# Recognition of an HPt domain by a nanobody

Target, an HPt domain-containing protein (possibly a single domain of it): MSYIFPEHDLDLSFLFEIADGSDDFIVESIEMFLQQTPELLQTITTAIENKEWALVATASHKLKPNLGFFGMPISQATIQEVEIMAKEGASNPDLLVAKFKTVKQLVVSNLDRLVKIKADKEAGL

Starting nanobody: QLQLVESGGGLVQAGGSMRLSCAASRNISLFVVGWHRQAPGKQRELVAKIINRRTDYADSVKGRFTISRDNTKNTVYLQMNSLKVEDTAVYYCAAYLPMSGDTYWGQGTQVTVSS

Residues are numbered sequentially along each chain, not by an antibody scheme. All structures and binding outcomes here were computed, and none was measured in an experiment.

The site on the target was mostly helical. Its nonpolar surface comprised Phe14, Ile18, Ala19, Phe25, Met32, Phe33, Pro65, Phe69 and Phe70, accompanied by polar residues such as Glu17, Glu28, Ser29 and Asn66 and by a short loop, Asp20 to Ser22.

The starting nanobody used all three binding loops. In CDR1, its Ser29 hydrogen-bonded to target Glu28, and Leu30 lay against the same helix. In CDR2, Ile51 to Arg54 met the target's short loop and the residues flanking it. In CDR3, Leu97, Pro98 and Met99 covered the region around target Met32 and Phe69. Each trial was made from, and compared with, the best design so far, called the working design.

## The three loops against the helical face

In trial 1, the Val32Leu + Asn52Ser + Leu97Asn variant was predicted to recognize the target better, and it became the working design. Binder Asn52 had hydrogen-bonded to the backbone of target Ile18 and Ala19. The smaller serine kept the Ala19 bond and still rested against Ala19 and Phe25. Binder residue 97 gave up its contact with target Met32, while binder residue 32 had no steady contact before or after. The contacts did not explain the gain.

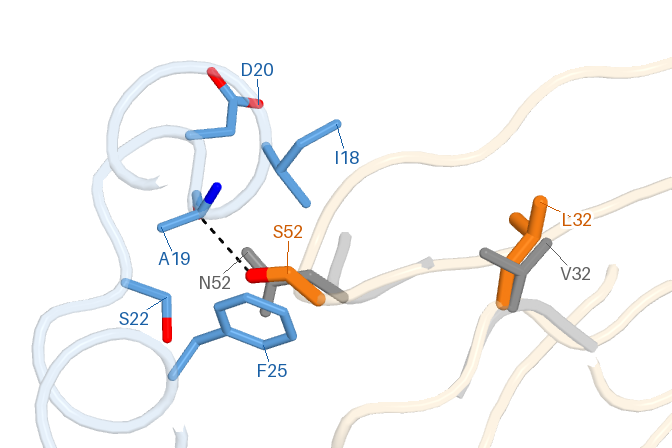
Asn52Ser and Val32Leu near target Ile18, Ala19 and Phe25, with old side chains gray, new ones orange and target residues blue. In every panel, a dashed line is a polar contact in that particular model; the text follows the consensus of the predictions, so the two can differ.

All told, the Leu30Ser + Arg53Asn variant of trial 2 was computed to bind far more weakly and was discarded. Binder Leu30 had lain against target Phe25, Glu28 and Ser29, and Arg53 had touched target Ser22 and bonded to the Gly21 backbone. The variant could not be placed reliably, so its contacts were unknown. Loss of leucine's nonpolar surface was one plausible cause.

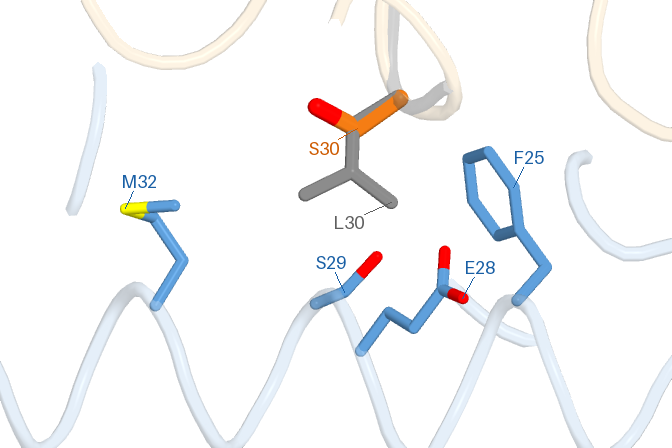
Leu30Ser laid onto the earlier design's pose, beside target Phe25, Glu28 and Ser29.

Trial 3, Arg53Lys + Pro98Tyr, was a keeper, with better predicted binding. Lys53 stayed against target Ser22 but lost the bond to Gly21. Where Pro98 had reached only target Phe69, tyrosine also met Phe14 and Ile18. An aromatic ring spanning these nonpolar residues offered a likely explanation, although the edits were not tested apart. Both entered the working design.

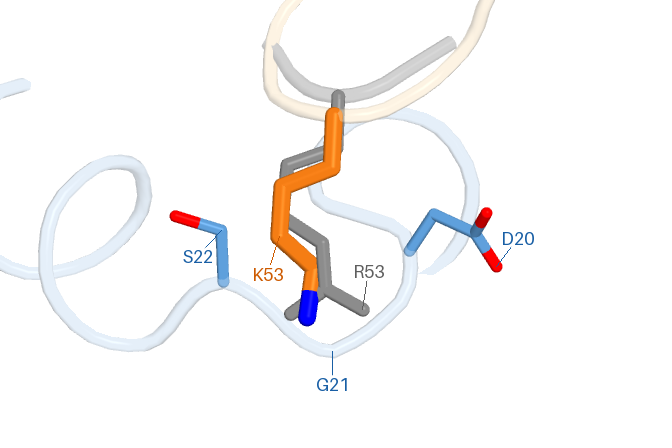
Arg53Lys beside target Asp20, Gly21 and Ser22.

The Leu30Thr + Ser52Gly form in trial 4 was expected to grip the target far less tightly and was set aside. No dependable complex emerged. Both original residues had touched target Phe25, and both replacements were smaller. Threonine may have fallen short of the ring, while glycine removed the serine hydroxyl and may have loosened CDR2.

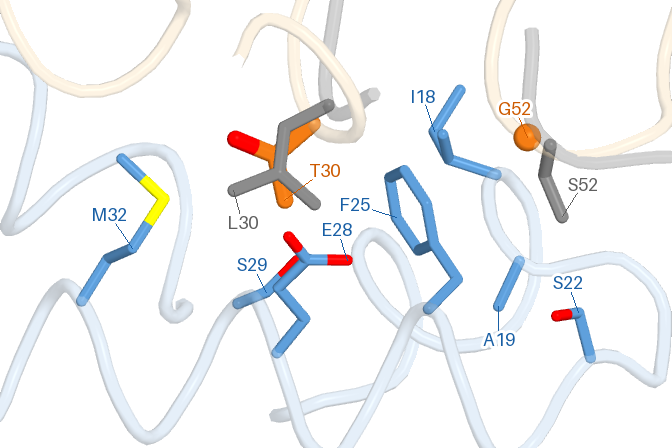
Leu30Thr and Ser52Gly with target Ala19, Phe25 and Glu28.

## CDR3 and the target's phenylalanines

In trial 5, Ile51Ser + Tyr98Leu + Ser100Leu strongly disfavored modelled binding and was not retained. Binder Ile51 had rested on target Ile18 and Phe25, Tyr98 had spanned target Phe14, Ile18 and Phe69, and Ser100 had only grazed target Pro65. The variant's position was uncertain. Two edits probably uncovered the nonpolar patch around Ile18, for which a leucine at the margin would be poor compensation.

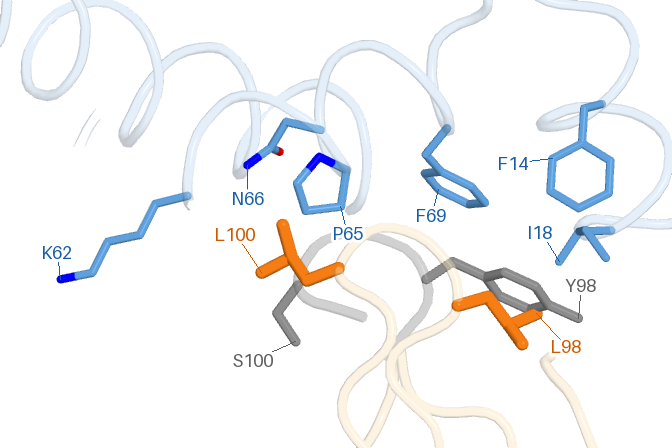
Tyr98Leu and Ser100Leu laid onto the earlier pose, with target Phe14, Ile18, Pro65 and Phe69.

The Ser52Met + Met99Phe + Gly101Tyr change in trial 6 seemed to hurt predicted binding badly and was rejected. Binder Met99 had nestled among target Met32, Phe33, Asn66, Phe69 and Phe70, with backbone hydrogen bonding to Asn66. A rigid ring might not follow the path of flexible methionine. However, the other edits also added bulk, near target Ala19 and Pro65, and there was no trustworthy structure to separate these effects.

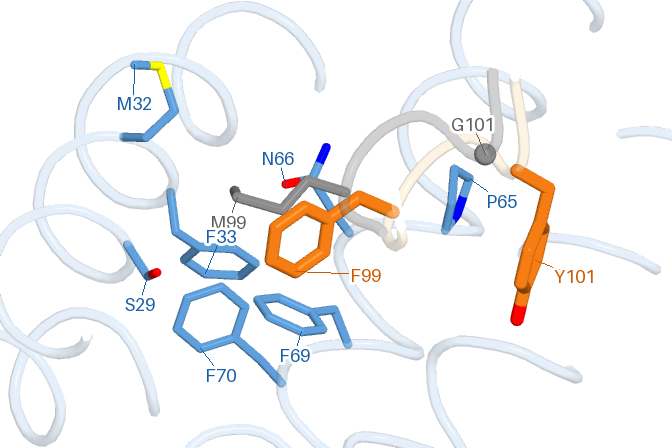
Met99Phe and Gly101Tyr laid onto the earlier pose, with target Met32, Phe33, Pro65 and Phe70.

In the Ser29Thr + Met99Trp + Ser100Arg variant of trial 7, predicted recognition was far poorer, and the working design stood. No binding mode was clear. Tryptophan may have been too large for the methionine's niche. Branching at binder position 29 could also have disturbed the bond to target Glu28, and arginine brought a long, charged chain to a position that had scarcely met target Pro65.

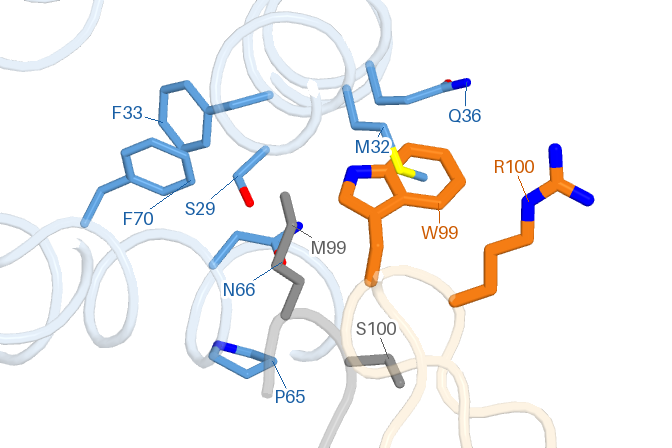
Met99Trp and Ser100Arg with target Met32, Phe33, Pro65 and Asn66.

## CDR2 and the surface around target Ile18

Overall, the Ile51Thr + Ser52Asn + Gly101Arg variant of trial 8 was computed to bind far more weakly and went no further. Thr51 lost isoleucine's contacts with target Ile18 and Phe25. Asn52 made no bond to target Ala19 and merely brushed Ser22 and Phe25. Arg101 did settle on target Pro65, and binder Arg54 gained a salt bridge to target Asp20, but it lost its bond to the Glu17 backbone. Binder Leu30 and Tyr98 also parted from target Ser29 and Phe14, respectively. Losses in all three loops suggested that the whole binder had shifted.

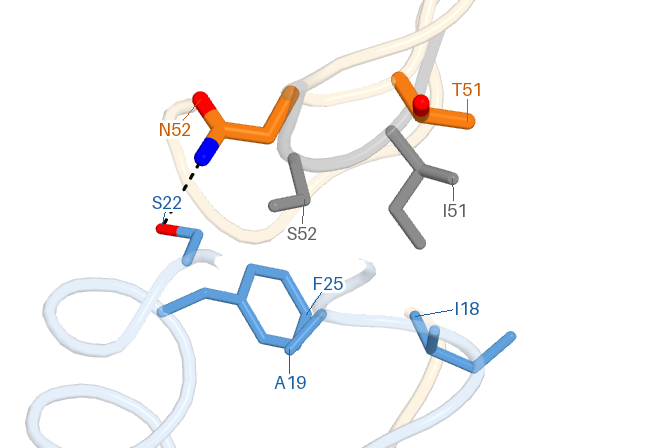
Ser52Asn and Ile51Thr with target Ile18, Ala19, Ser22 and Phe25.

Trial 9, Ser52Tyr + Tyr98Met, was dropped, with far worse predicted binding. The complex was too uncertain to yield contacts. Serine had sat close enough to bond to the backbone of target Ala19, where a tyrosine ring would probably be crowded. Methionine at 98 stayed nonpolar but lacked the flat face that had met target Phe14, Ile18 and Phe69.

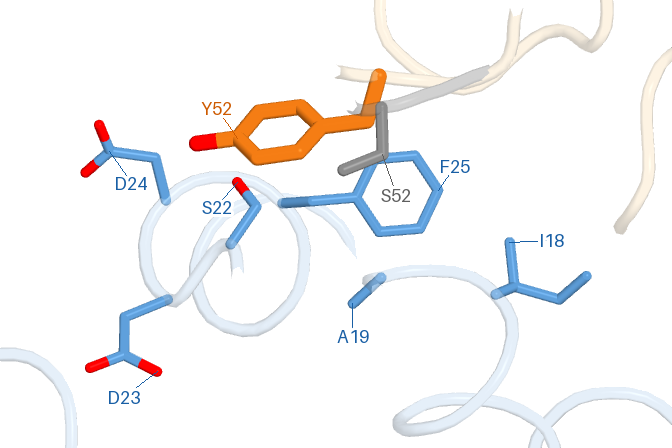
Ser52Tyr laid onto the earlier pose, near target Ala19, Ser22 and Phe25.

The Arg54Lys + Thr55Ile + Tyr98Leu form in trial 10 was expected to grip less tightly and was not adopted. Lys54 preserved the charge and the contact with target Asp20, but not the hydrogen bond to the Glu17 backbone, which may need arginine's longer reach. Leu98 retained target Phe69 while losing Phe14 and Ile18. Binder residue 55 had no steady contact in either form, so the losses at 54 and 98 were the likelier causes.

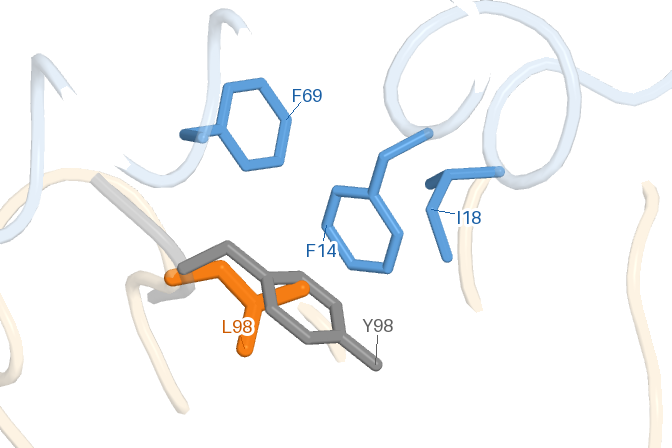
Tyr98Leu with target Phe14, Ile18 and Phe69.

## The Phe25 helix and the rim of the site

In trial 11, Ser29Thr + Met99Leu strongly disfavored modelled binding, and neither edit was kept. Binder Thr29 only skimmed target Phe25 and Glu28, without serine's hydrogen bond. Leu99 still touched target Met32, Phe69 and Phe70, but lost Phe33 and Asn66, including the backbone hydrogen bonding. The shorter, branched side chain may have seated the CDR3 main chain differently. Both edits were chemically conservative, yet both positions lost polar contacts.

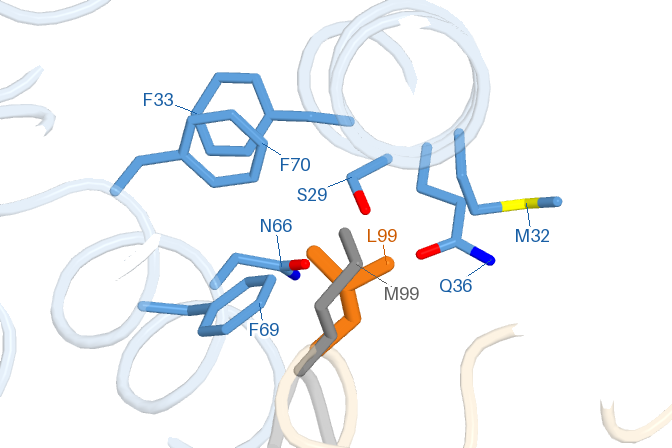
Met99Leu among target Met32, Phe33, Asn66, Phe69 and Phe70.

The Asn27Asp + Arg54Trp change in trial 12 appeared to do great harm to predicted binding and was abandoned. It produced no credible arrangement of the two proteins. Binder Asn27 had lightly touched target Glu28, which an aspartate might repel. Tryptophan at 54 removed a positive charge beside target Glu17 and Asp20. Both edits thus made the binder less complementary in charge to these acidic residues.

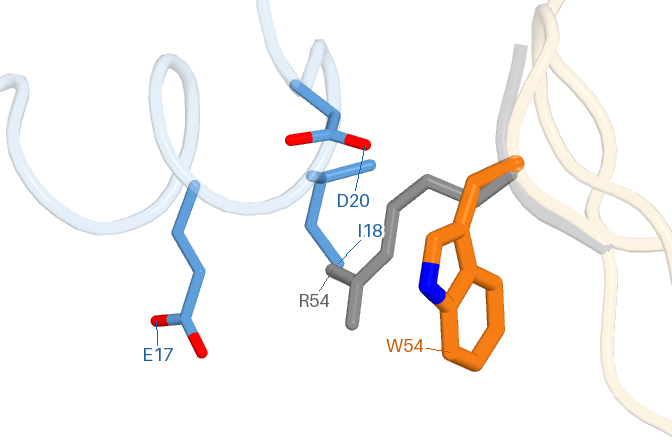
Arg54Trp laid onto the earlier pose, beside target Glu17, Ile18 and Asp20.

In the Leu30Trp + Arg54Lys + Tyr98Phe variant of trial 13, computed recognition was far poorer, leaving the working design unchanged. The new contacts could not be established. Tryptophan may have overfilled leucine's place against target Phe25, Glu28 and Ser29, and Lys54 had already lacked the bond to target Glu17 in trial 10. Phe98 kept the aromatic ring, and the cost of removing its hydroxyl could not be judged in this company.

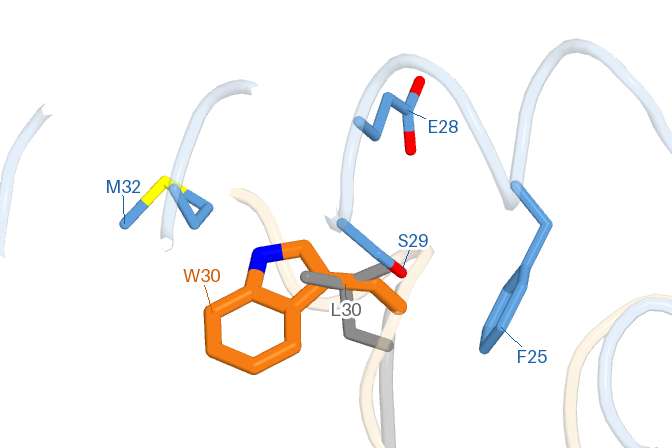
Leu30Trp with target Phe25, Glu28, Ser29 and Met32.

All told, the Thr55Ile + Gly101Ala variant of trial 14 was predicted to bind more strongly, and it became the working design. Gly101 had only grazed target Pro65, whereas alanine rested against it, a methyl group being a suitable partner for the nonpolar proline ring. Ile55 again made no steady contact. The Pro65 contact was the visible explanation, though an indirect contribution from Ile55 could not be excluded.

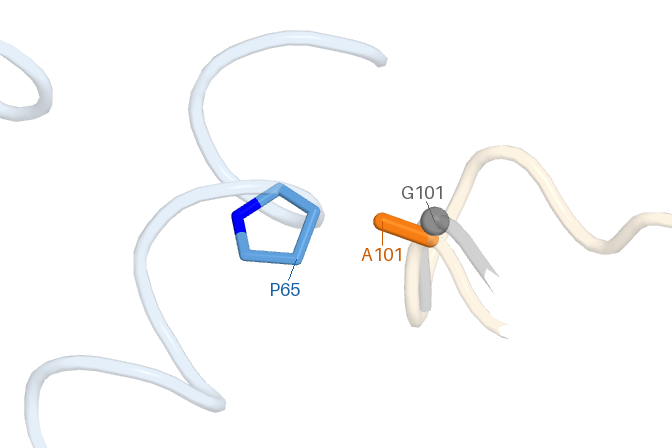
Gly101Ala beside target Pro65.

## Binder position 52 and the approach to target Ala19

Trial 15, Ile51Val + Ser52Leu + Met99Leu, was one to drop, with far worse expected binding. No reliable structure resulted. Valine shortened the side chain lying on target Ile18 and Phe25, and Leu52 put nonpolar bulk where serine had bonded to target Ala19. Leu99 may also have forfeited the bonding to target Asn66, as in trial 11.

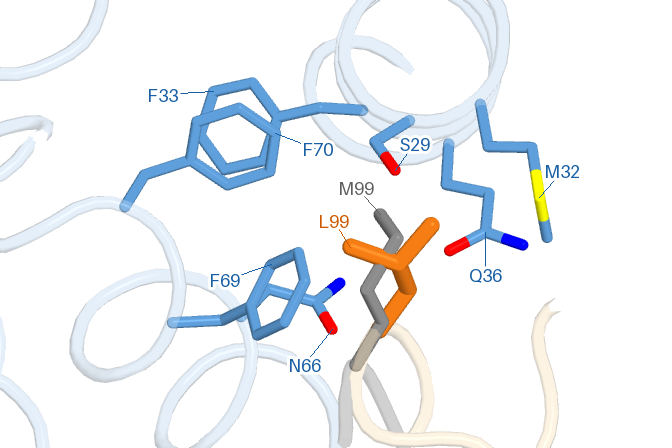
Met99Leu with target Met32, Phe33, Asn66 and Phe70.

The Ser52Met + Ala101Lys form in trial 16 was modelled as gripping far less tightly and was set aside. Its placement remained unresolved. Two small residues in direct contact with the target had become long ones. Methionine lacked the hydroxyl suited to the backbone of target Ala19, and lysine brought length and charge to the nonpolar contact with target Pro65. Either could have disrupted the fit.

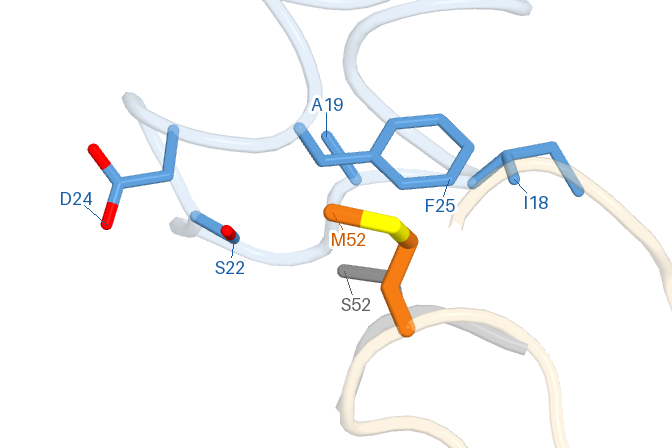
Ser52Met laid onto the earlier pose, near target Ile18, Ala19 and Phe25.

In trial 17, Leu30Asn + Ser52Ile weighed heavily against predicted binding and was rejected. The variant had no well-defined position on the target. The edits reversed the chemistry at two contacts with target Phe25: a polar amide replaced the leucine lying on the helix, and a branched hydrocarbon replaced the serine bonded to target Ala19. Each was plausibly a mismatch.

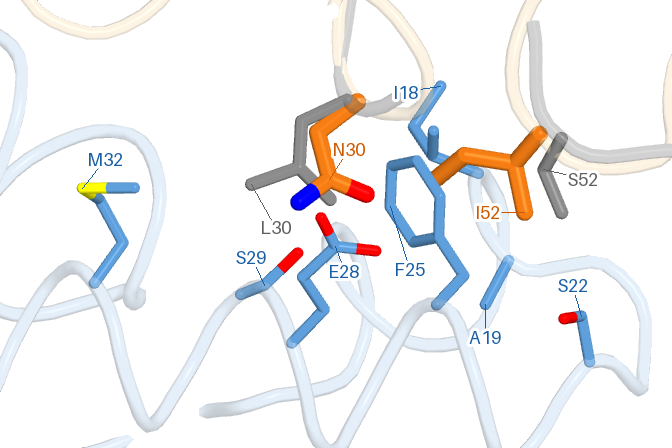
Ser52Ile and Leu30Asn laid onto the earlier pose, with target Ala19, Phe25 and Glu28.

The Ser52Gly + Arg54Asn change in trial 18 seemed to hurt computed binding severely and was not carried forward. Gly52 lost both the bond and the packing with target Ala19, and hardly reached Phe25. Asn54 remained against target Asp20 but lost Ile18 and the bond to the Glu17 backbone. CDR2 had apparently lost its polar anchors, suggesting that small size alone was not enough at 52.

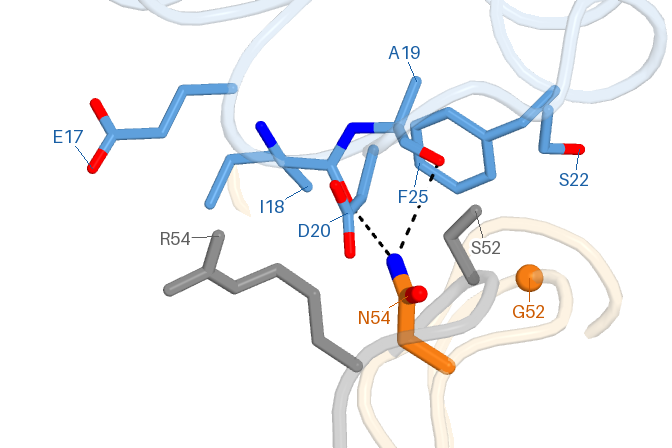
Arg54Asn and Ser52Gly with target Glu17, Ala19, Asp20 and Phe25.

In the Ser52Asn + Tyr98Pro variant of trial 19, predicted recognition was far poorer, and the working design was retained. Both edits restored starting residues. Asn52 again bonded to the backbone of target Ile18 and Ala19, while Pro98 held target Phe69 but not Phe14 or Ile18. Binder Leu30 regained target Met32, but Ile51, Lys53 and Arg54 lost target Phe25, Ser22 and Asp20, respectively. The extra hydrogen bond apparently did not repay the lost packing.

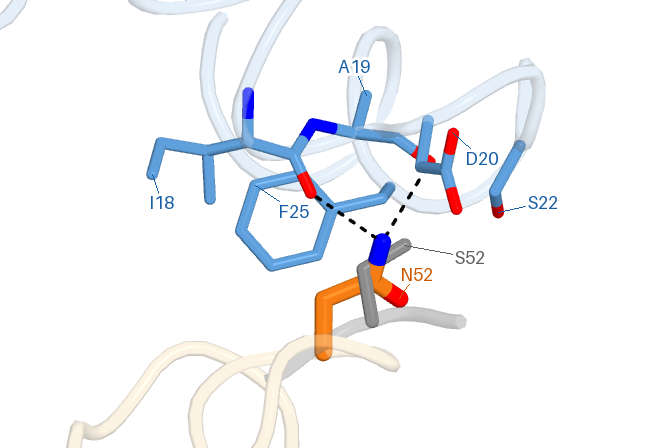
Ser52Asn with target Ile18, Ala19, Asp20, Ser22 and Phe25.

## The interface as a whole

The best design was that of trial 14, carrying Val32Leu + Asn52Ser + Arg53Lys + Thr55Ile + Leu97Asn + Pro98Tyr + Gly101Ala. It was predicted to bind far better than the starting nanobody, and its interface was modelled with confidence.

Final nanobody: QLQLVESGGGLVQAGGSMRLSCAASRNISLFLVGWHRQAPGKQRELVAKIISKRIDYADSVKGRFTISRDNTKNTVYLQMNSLKVEDTAVYYCAAYNYMSADTYWGQGTQVTVSS

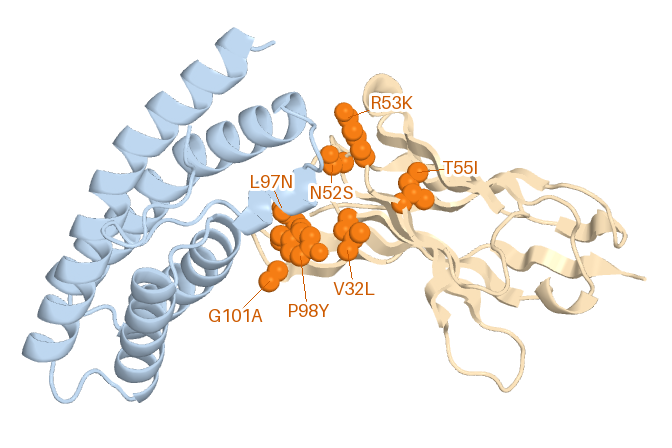
The final complex, with the target pale blue, the binder pale orange and side chains that differ from the start as orange spheres.

Because edits always came in groups, the preferences of single positions remained inferences. The predictions favored closely fitted cover for the target's nonpolar surface. In CDR3, this meant a flexible, unbranched methionine at 99, lying among target Met32, Phe33, Phe69 and Phe70 with its backbone bonded to Asn66. It also meant a tyrosine at 98 spanning target Phe14, Ile18 and Phe69, and a small alanine at 101 against target Pro65. Medium-sized aliphatic residues in the other loops, Leu30 and Ile51, shared target Phe25.

Around this core, the predictions favored three polar anchors: binder Ser29 to target Glu28, a small hydrogen-bonding serine at 52 to the backbone of target Ala19, and arginine at 54 to the backbone of target Glu17. Lysine at 53 sufficed for the contact with target Ser22, while binder positions 32, 55 and 97 made no steady contact.

The predictions disfavored designs that put bulk or glycine at 52, rings or branching at 99, or large residues at 100 or 101. They also disfavored those that shortened Leu30 or Ile51, enlarged Leu30, or replaced Arg54 or Tyr98. Even close substitutes, such as leucine for Met99 or lysine for Arg54, came with lost hydrogen bonds and weaker predicted binding.